Interviewer: The target is a bacterial DUF4186 domain-containing protein: MRNLDTLFAVLAKSTFRAGFQLNARDLAYLQEKGLAQVLTHAEDFVQKRLAPAVIENEGKQTPMRGHPVFVAQHATACCCRGCLQQWHAIPQGRELTLDEQAYVVVVLERWLQTYVK

The starting binder is a nanobody: EVQLVESGGGVVQPGGSLRLSCAASGFPFEYYKMSWVRQAPGKGPEWVSSINPFSTIILYADSVKGRFTISRDNSKNTLYLQMNSLRPEDTALYYCARDRRRAGFGSPGGYFDHSSQGTLVTVSS

This is the structural model for those sequences.
């Protein structure tokens, strides 16, 4: 798990990660549902798609689009267990702890809140 | 070990003010939504207020809106509740709680985890 200020400074230097932005449809969804509700979706996605120790579609766990959280996950390198290990120092091969799941959601929240107010 | 230690309770007259503090340790406080919960004698727990990690999503129970202000200082691992215009019906044991997600998408609220005795607030003349 990383210091958020340091993480976001490093992410800003990656052309690939910095290239992810919400399109008009995803932004409208975020505005309609509100950040608090969208974050409940993020918690569910993290718990069900990232947290398990064994994941059959490793490296393809997160869709590229279709929800603002999916875009946030790609922008912050929270999109797969390999990315969590490389960018966030969260080891593969075991279930994510509750603290690690909370950390991932707070990374997504920090990214998403730049689109709200 | 997760620890939450409340302080700042006491006896106060109606219309008075108190500031509660909650010192957190044993977990990464800055990653968690935090809540204040109260329990009046002979009643069940009542949610009072919640605050997200960035202090940008803040919610209050209708019974305390406009009188209570929740805040947090992540550098000190501390949660606060400023209580103004206190009423006798605010008399209760006040807890801070870490919000733990146990249920999937669409569940009402989170799971509250409190491992402390709380701080007693008594509002009486």
């Amino acid at each position: 798990m990383r210091n958020l200020d340091t993480l976001f400074a490093v992410l800003a230097k990656s052309t690939f990660r910095a290239g992810f932005q919400l399109n008009a449809r995803d932004l409208a969804y975020l505005q309609e549902k509100g950040l608090a509700q969208v974050l409940t979706h993020a918690e569910d996605f993290v718990q069900k798609r990232l947290a398990p120790a064994v994941i059959e579609n490793e490296g393809k766990q997160t869709p590229m689009r279709g929800h603002p959280v999916f875009v946030a996950q790609h922008a912050t390198a929270c999109c797969c267990r390999g990315c969590l290990q490389q960018w966030h120092a969260i080891p593969q091969g075991r279930e994510l702890t509750l603290d690690e799941q909370a950390y991932v959601v707070v990374v997504l929240e920090r990214w998403l809140q730049t689109y709200v107010k | 070990e997760v620890q939450l230690v409340e302080s700042g309770g006491g006896v106060v007259q109606p219309g008075g003010s108190l500031r509660l503090s909650c010192a957190a340790s044993g977990f990464p406080f800055e990653y968690y939504k935090m809540s204040w919960v109260r329990q009046a004698p002979g009643k069940g727990p009542e949610w009072v207020s919640s605050i997200n990690p960035f202090s940008t999503i803040i919610l209050y129970a209708d019974s305390v809106k406009g009188r209570f202000t929740i805040s947090r200082d992540n550098s000190k691992n501390t949660l606060y509740l400023q209580m103004n215009s206190l009423r006798p019906e605010d008399t209760a044991l006040y807890y801070c709680a870490r919000d733990r997600r146990r249920a999937g998408f669409g569940s009402p609220g989170g799971y509250f985890d409190h491992s402390s005795q709380g701080t007693l607030v008594t509002v009486s003349s």

Where do they meet?

Designer: On a mostly helical face of the target, where a hydrophobic patch around Tyr103 and Val106 lies among acidic residues: Glu43, Asp44, Asp99 and Glu109. Numbering is sequential along each chain, without an antibody scheme. All structures and binding effects here are computed and would need confirming by experiment.

Interviewer: How do you rate A103S, in the binder's third loop?

Designer: Most likely neutral, by prediction. Binder Ala103 only grazes target Gln47, and serine finds no lasting partner. New contacts elsewhere, including a salt bridge from binder Lys33 to target Glu43, bring no evident benefit. Alanine stays.

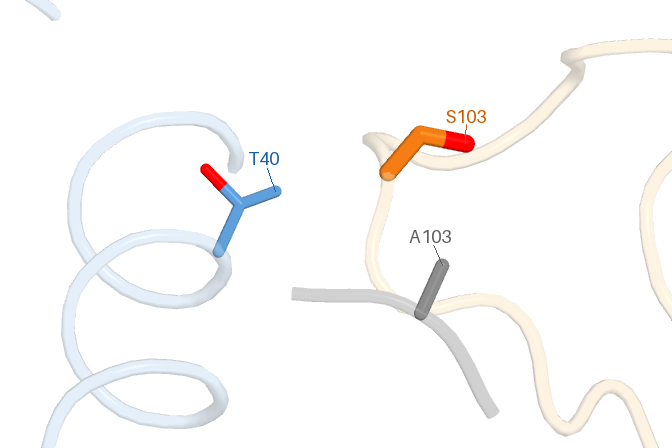
A103S near target Thr40, with the old binder overlaid on the new pose, the old side chain gray, the new orange and target residues blue. In every panel, a dashed line is a polar contact in that particular model; the text follows the consensus of the predictions, so the two can differ.

Interviewer: If A103Q/F105S were built, would it beat the starting design?

Designer: Probably not; they're predicted to be even. Binder Gln103 just brushes target Asp44, while Ser105 gives up the phenylalanine's packing against target His41 and Asp44. That ring seems dispensable, but neither change is kept.

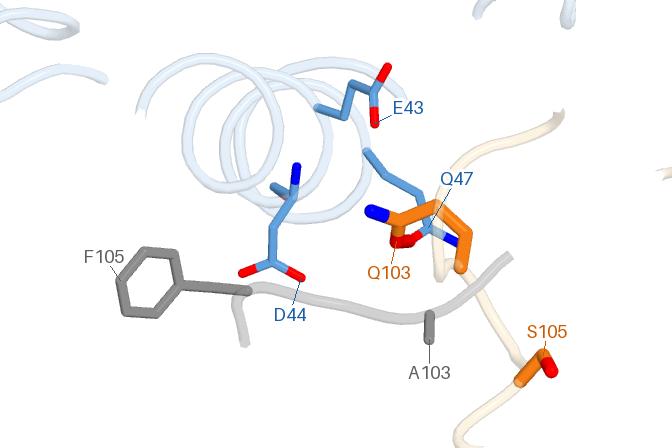
A103Q/F105S near target Glu43, Asp44 and Gln47, with the old binder overlaid on the new pose.

Interviewer: Would F54L/F105Y raise or lower binding?

Designer: It's expected to raise it, making this the best design so far. In the binder's second loop, Leu54 keeps the ring's contacts with target Val106, Glu109 and Arg110 but lets go of Leu4 and Gln113. Binder Thr56 gains a hydrogen bond to Glu109 and packs against Gln113, perhaps because leucine leaves more room. Binder Tyr105 has no stable contact, though the two changes can't be credited separately.

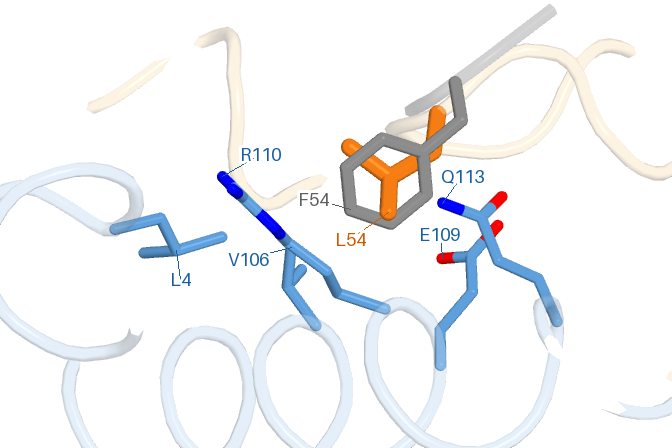
F54L beside target Leu4, Val106, Glu109, Arg110 and Gln113.

Interviewer: Is the R101P mutant better, worse or equivalent?

Designer: Equivalent, as modelled, so it isn't kept. Binder Arg101 forms a salt bridge with target Glu43, whereas proline merely skims Glu43 and Leu98. That charge pair apparently adds little.

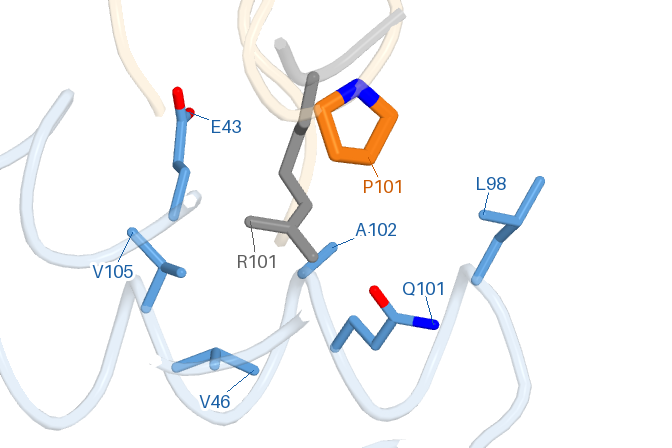
R101P among target residues including Glu43, Leu98 and Ala102.

Interviewer: How does Y31K rate, in the first loop?

Designer: Most likely very harmful: predicted binding falls sharply. Binder Tyr31 lies against target Met1, Ala102, Tyr103 and Val106. The lysine mutant can't be placed reliably, so its contacts are unknown, but a charge presumably suits this hydrophobic patch poorly.

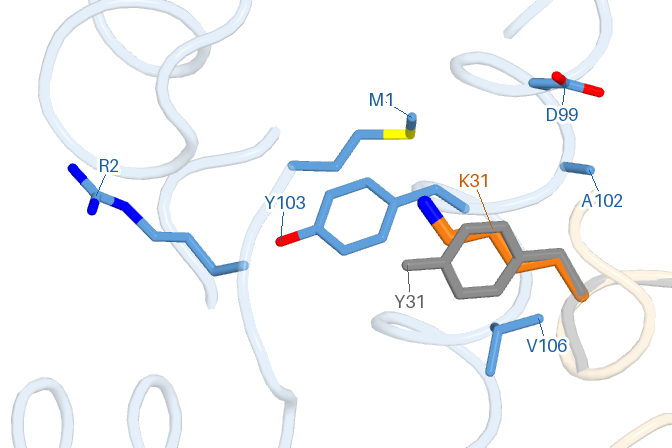
Y31K overlaid on the earlier design's pose, near target Met1, Ala102, Tyr103 and Val106.

Interviewer: Would a Y31F mutant beat the best design so far?

Designer: Most likely yes, by prediction, and it's carried forward. Binder Phe31 touches the same target residues as tyrosine. Only the hydroxyl is gone, so I infer that this patch prefers a ring with no polar group to strip of water.

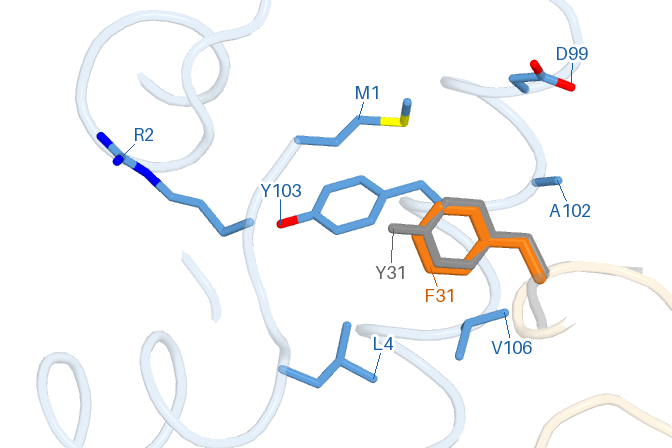
Y31F beside target Met1, Ala102, Tyr103 and Val106.

Interviewer: Which way would L54F/S55G move binding?

Designer: Down, the predictions suggest. Binder Phe54 regains target Leu4, and Gly55 loses serine's faint contact with target Glu109. Binder Thr56 loses its hold on Glu109 and Gln113, and binder Arg102 stops packing against target Gln47. The larger ring or the flexible glycine could be unsettling the loop.

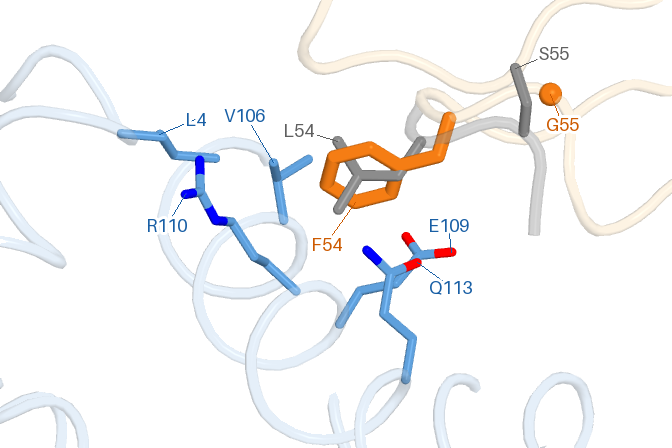
L54F/S55G beside target Leu4, Val106, Glu109, Arg110 and Gln113.

Interviewer: Evaluate T56H/I57W: better, worse or equivalent?

Designer: A worse binder, as computed. Binder His56 hydrogen-bonds to target Gln113 but gives up threonine's bond to Glu109 and its contact with Leu35. Binder Ile57 rests against target Leu35 and Ala36, while tryptophan hardly reaches Ala36. The bulkier pair seems to fit less well.

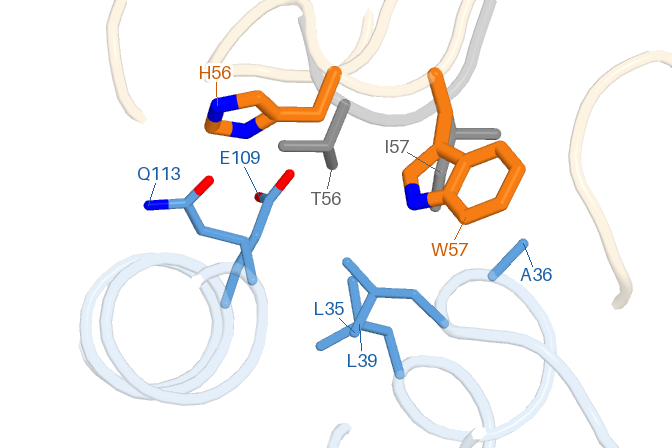
T56H/I57W near target Leu35, Ala36, Glu109 and Gln113.

Interviewer: What's your rating of F31Y/Y32R?

Designer: Harmful to predicted binding. Binder Tyr31 gains a hydrogen bond to the backbone of target Arg2 but loses Val106. Binder Arg32 forms a salt bridge with target Asp99, replacing tyrosine's hydrogen bond there and its packing against Asp99 and Ala102. Binder Thr56 and Ile57 lose some packing too. Since Tyr31 alone already trails phenylalanine, arginine's own effect is unclear.

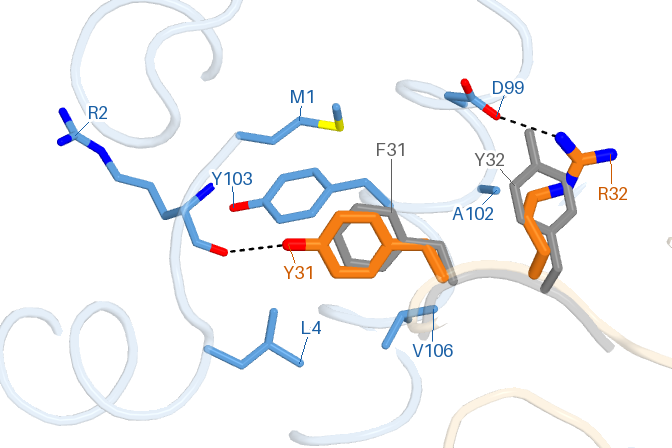
F31Y/Y32R near target Arg2, Asp99, Ala102 and Val106.

Interviewer: Suppose Y32I/R101A were built. Would it outdo the best design so far?

Designer: Yes, it's predicted to, and both changes are kept. Binder Ile32 still leans on target Asp99, without tyrosine's hydrogen bond or its contact with Ala102. Binder Arg101 by now only grazes target Glu43, as does alanine.

Elsewhere, binder Arg100 gains a salt bridge with Asp99, binder Pro28 reaches target Met1, and binder Phe31 trades target Ala102 for Leu4, although binder Thr56 and Ile57 shed some packing. The smaller side chains may together let the loops resettle.

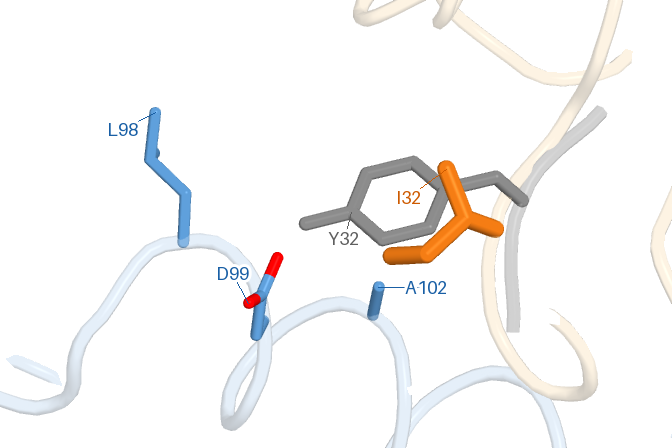
Y32I beside target Leu98, Asp99 and Ala102.

Interviewer: From there, would R102L raise or lower binding?

Designer: Lower it, according to the prediction. Binder Arg102 lies along target Thr40 and Glu43, forms a salt bridge with Asp44 and hydrogen-bonds to Gln47. Leucine packs against Glu43 and Gln47 but can make neither polar bond, which probably matters on this acidic stretch.

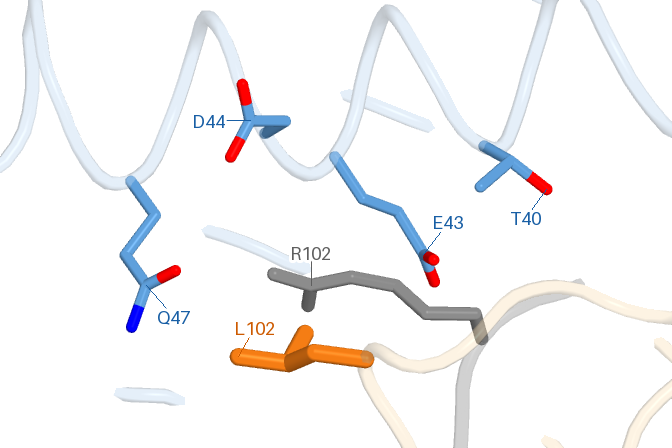
R102L beside target Thr40, Glu43, Asp44 and Gln47.

Interviewer: Does F27H/G104Y make a better, worse or equivalent binder?

Designer: A worse one, as modelled. Binder His27 loses phenylalanine's light touch on target Asp99, and binder Ile32 slips off that residue too. Binder Gly104 scarcely meets the target, whereas tyrosine packs against target Ala36 and Gln37, with a backbone hydrogen bond to Thr40. The first loop's losses may outweigh those gains, or the third loop may need glycine's flexibility.

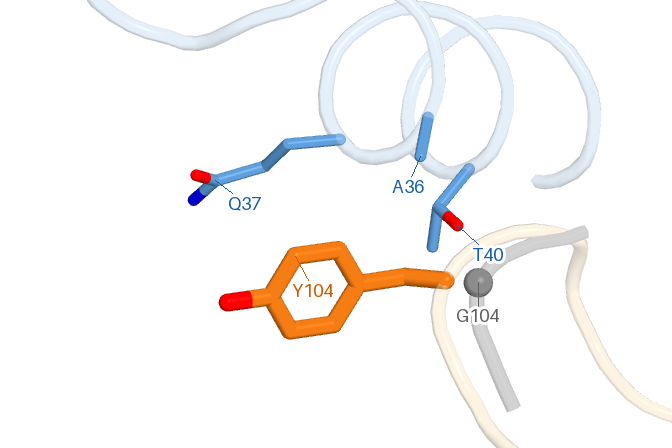
G104Y beside target Ala36, Gln37 and Thr40.

Interviewer: How would you rate N52D/R100L?

Designer: Very harmful, the predictions say. Binder Asn52 hydrogen-bonds to target Glu109, and aspartate instead puts two negative charges close together. Binder Leu100 loses arginine's salt bridge with target Asp99 and most of its contact with Leu98. Binder Lys33 and Arg98 pick up salt bridges, but other packing is lost. Either change could be costly.

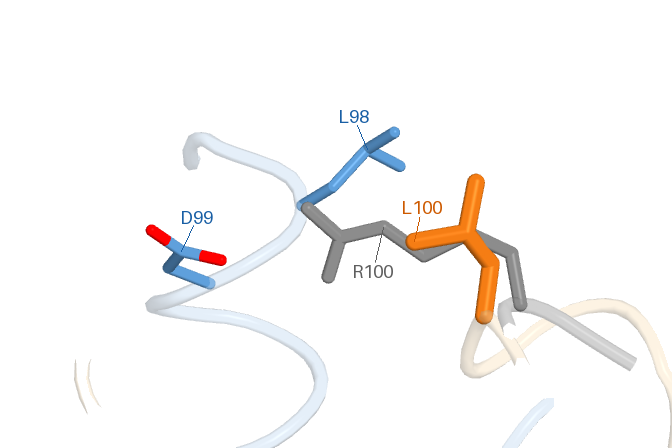
R100L beside target Leu98 and Asp99.

Interviewer: Would R100F on its own beat the best design so far?

Designer: Probably not; it's expected to fall far short. Binder Phe100 still packs against target Leu98 but cannot pair with Asp99, and binder Pro28 loses target Met1. As a single change, this is clearer evidence that arginine's charge matters here.

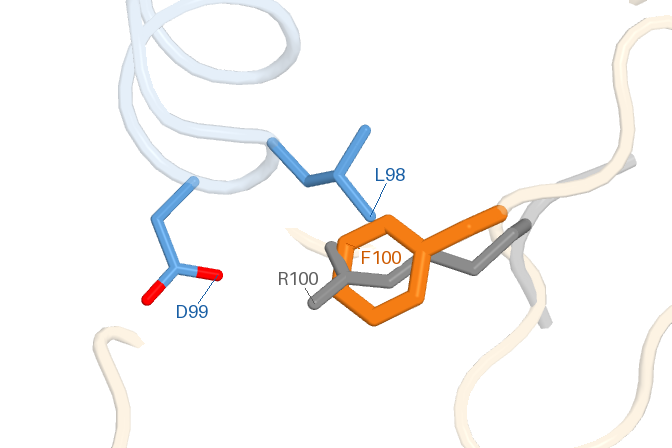
R100F beside target Leu98 and Asp99.

Interviewer: Would I32Y/L54F be expected to raise binding or lower it?

Designer: Lower it greatly, by prediction. Binder Tyr32 hydrogen-bonds to target Asp99 and the backbone of Leu98 and Asp99, and touches Ala102. Binder Phe54 again reaches target Leu4 and Gln113. Despite these and other gains, binder Pro28 loses target Met1, binder Phe31 loses Leu4, and binder Thr56 loses its bond to Glu109. The rings may displace more useful contacts, though that doesn't fully explain so large a drop.

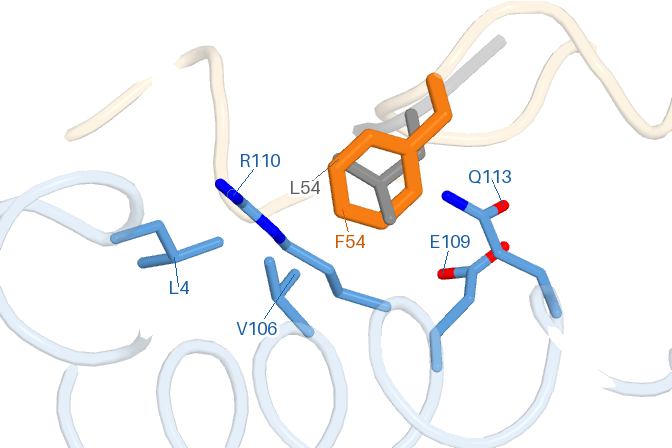
L54F beside target Leu4, Val106, Glu109, Arg110 and Gln113.

Interviewer: Which design is best overall?

Designer: The one carrying Y31F/Y32I/F54L/R101A/F105Y. It's predicted to bind far better than the start, with a confidently modelled interface: EVQLVESGGGVVQPGGSLRLSCAASGFPFEFIKMSWVRQAPGKGPEWVSSINPLSTIILYADSVKGRFTISRDNSKNTLYLQMNSLRPEDTALYYCARDRARAGYGSPGGYFDHSSQGTLVTVSS

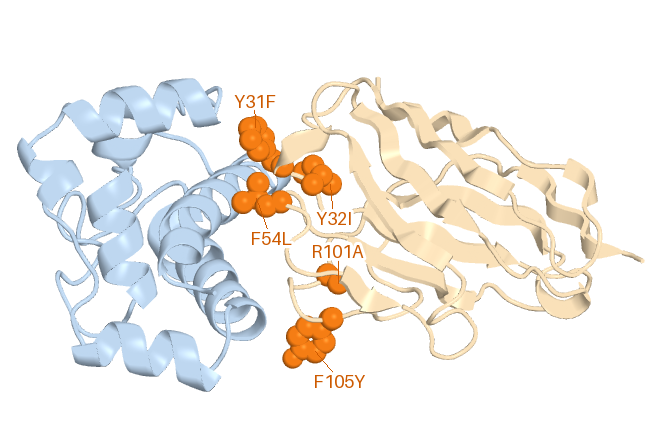
The final complex, with the target pale blue, the binder pale orange and side chains that differ from the start as orange spheres.

Interviewer: So what does this target want from a binder?

Designer: The predictions favor a nonpolar centre, with binder Phe31, Pro53 and Leu54 around target Val106. They also favor partners for the target's acids: binder Arg100 for Asp99, binder Arg102 for Asp44, and the neutral hydrogen-bond donors Asn52 and Thr56 for Glu109. The binder's compact Ile32 and Ala101 are favored as a pair, while its positions 103 and 105 seem tolerant.

In the binder, they argue against lysine at 31, hydrophobic replacements at 100 or 102 and, less certainly because those changes come in pairs, an acid at 52 or large rings at 54, 56 and 57. A side chain that adds contacts can still leave predicted binding weaker, so check what its neighbours lose.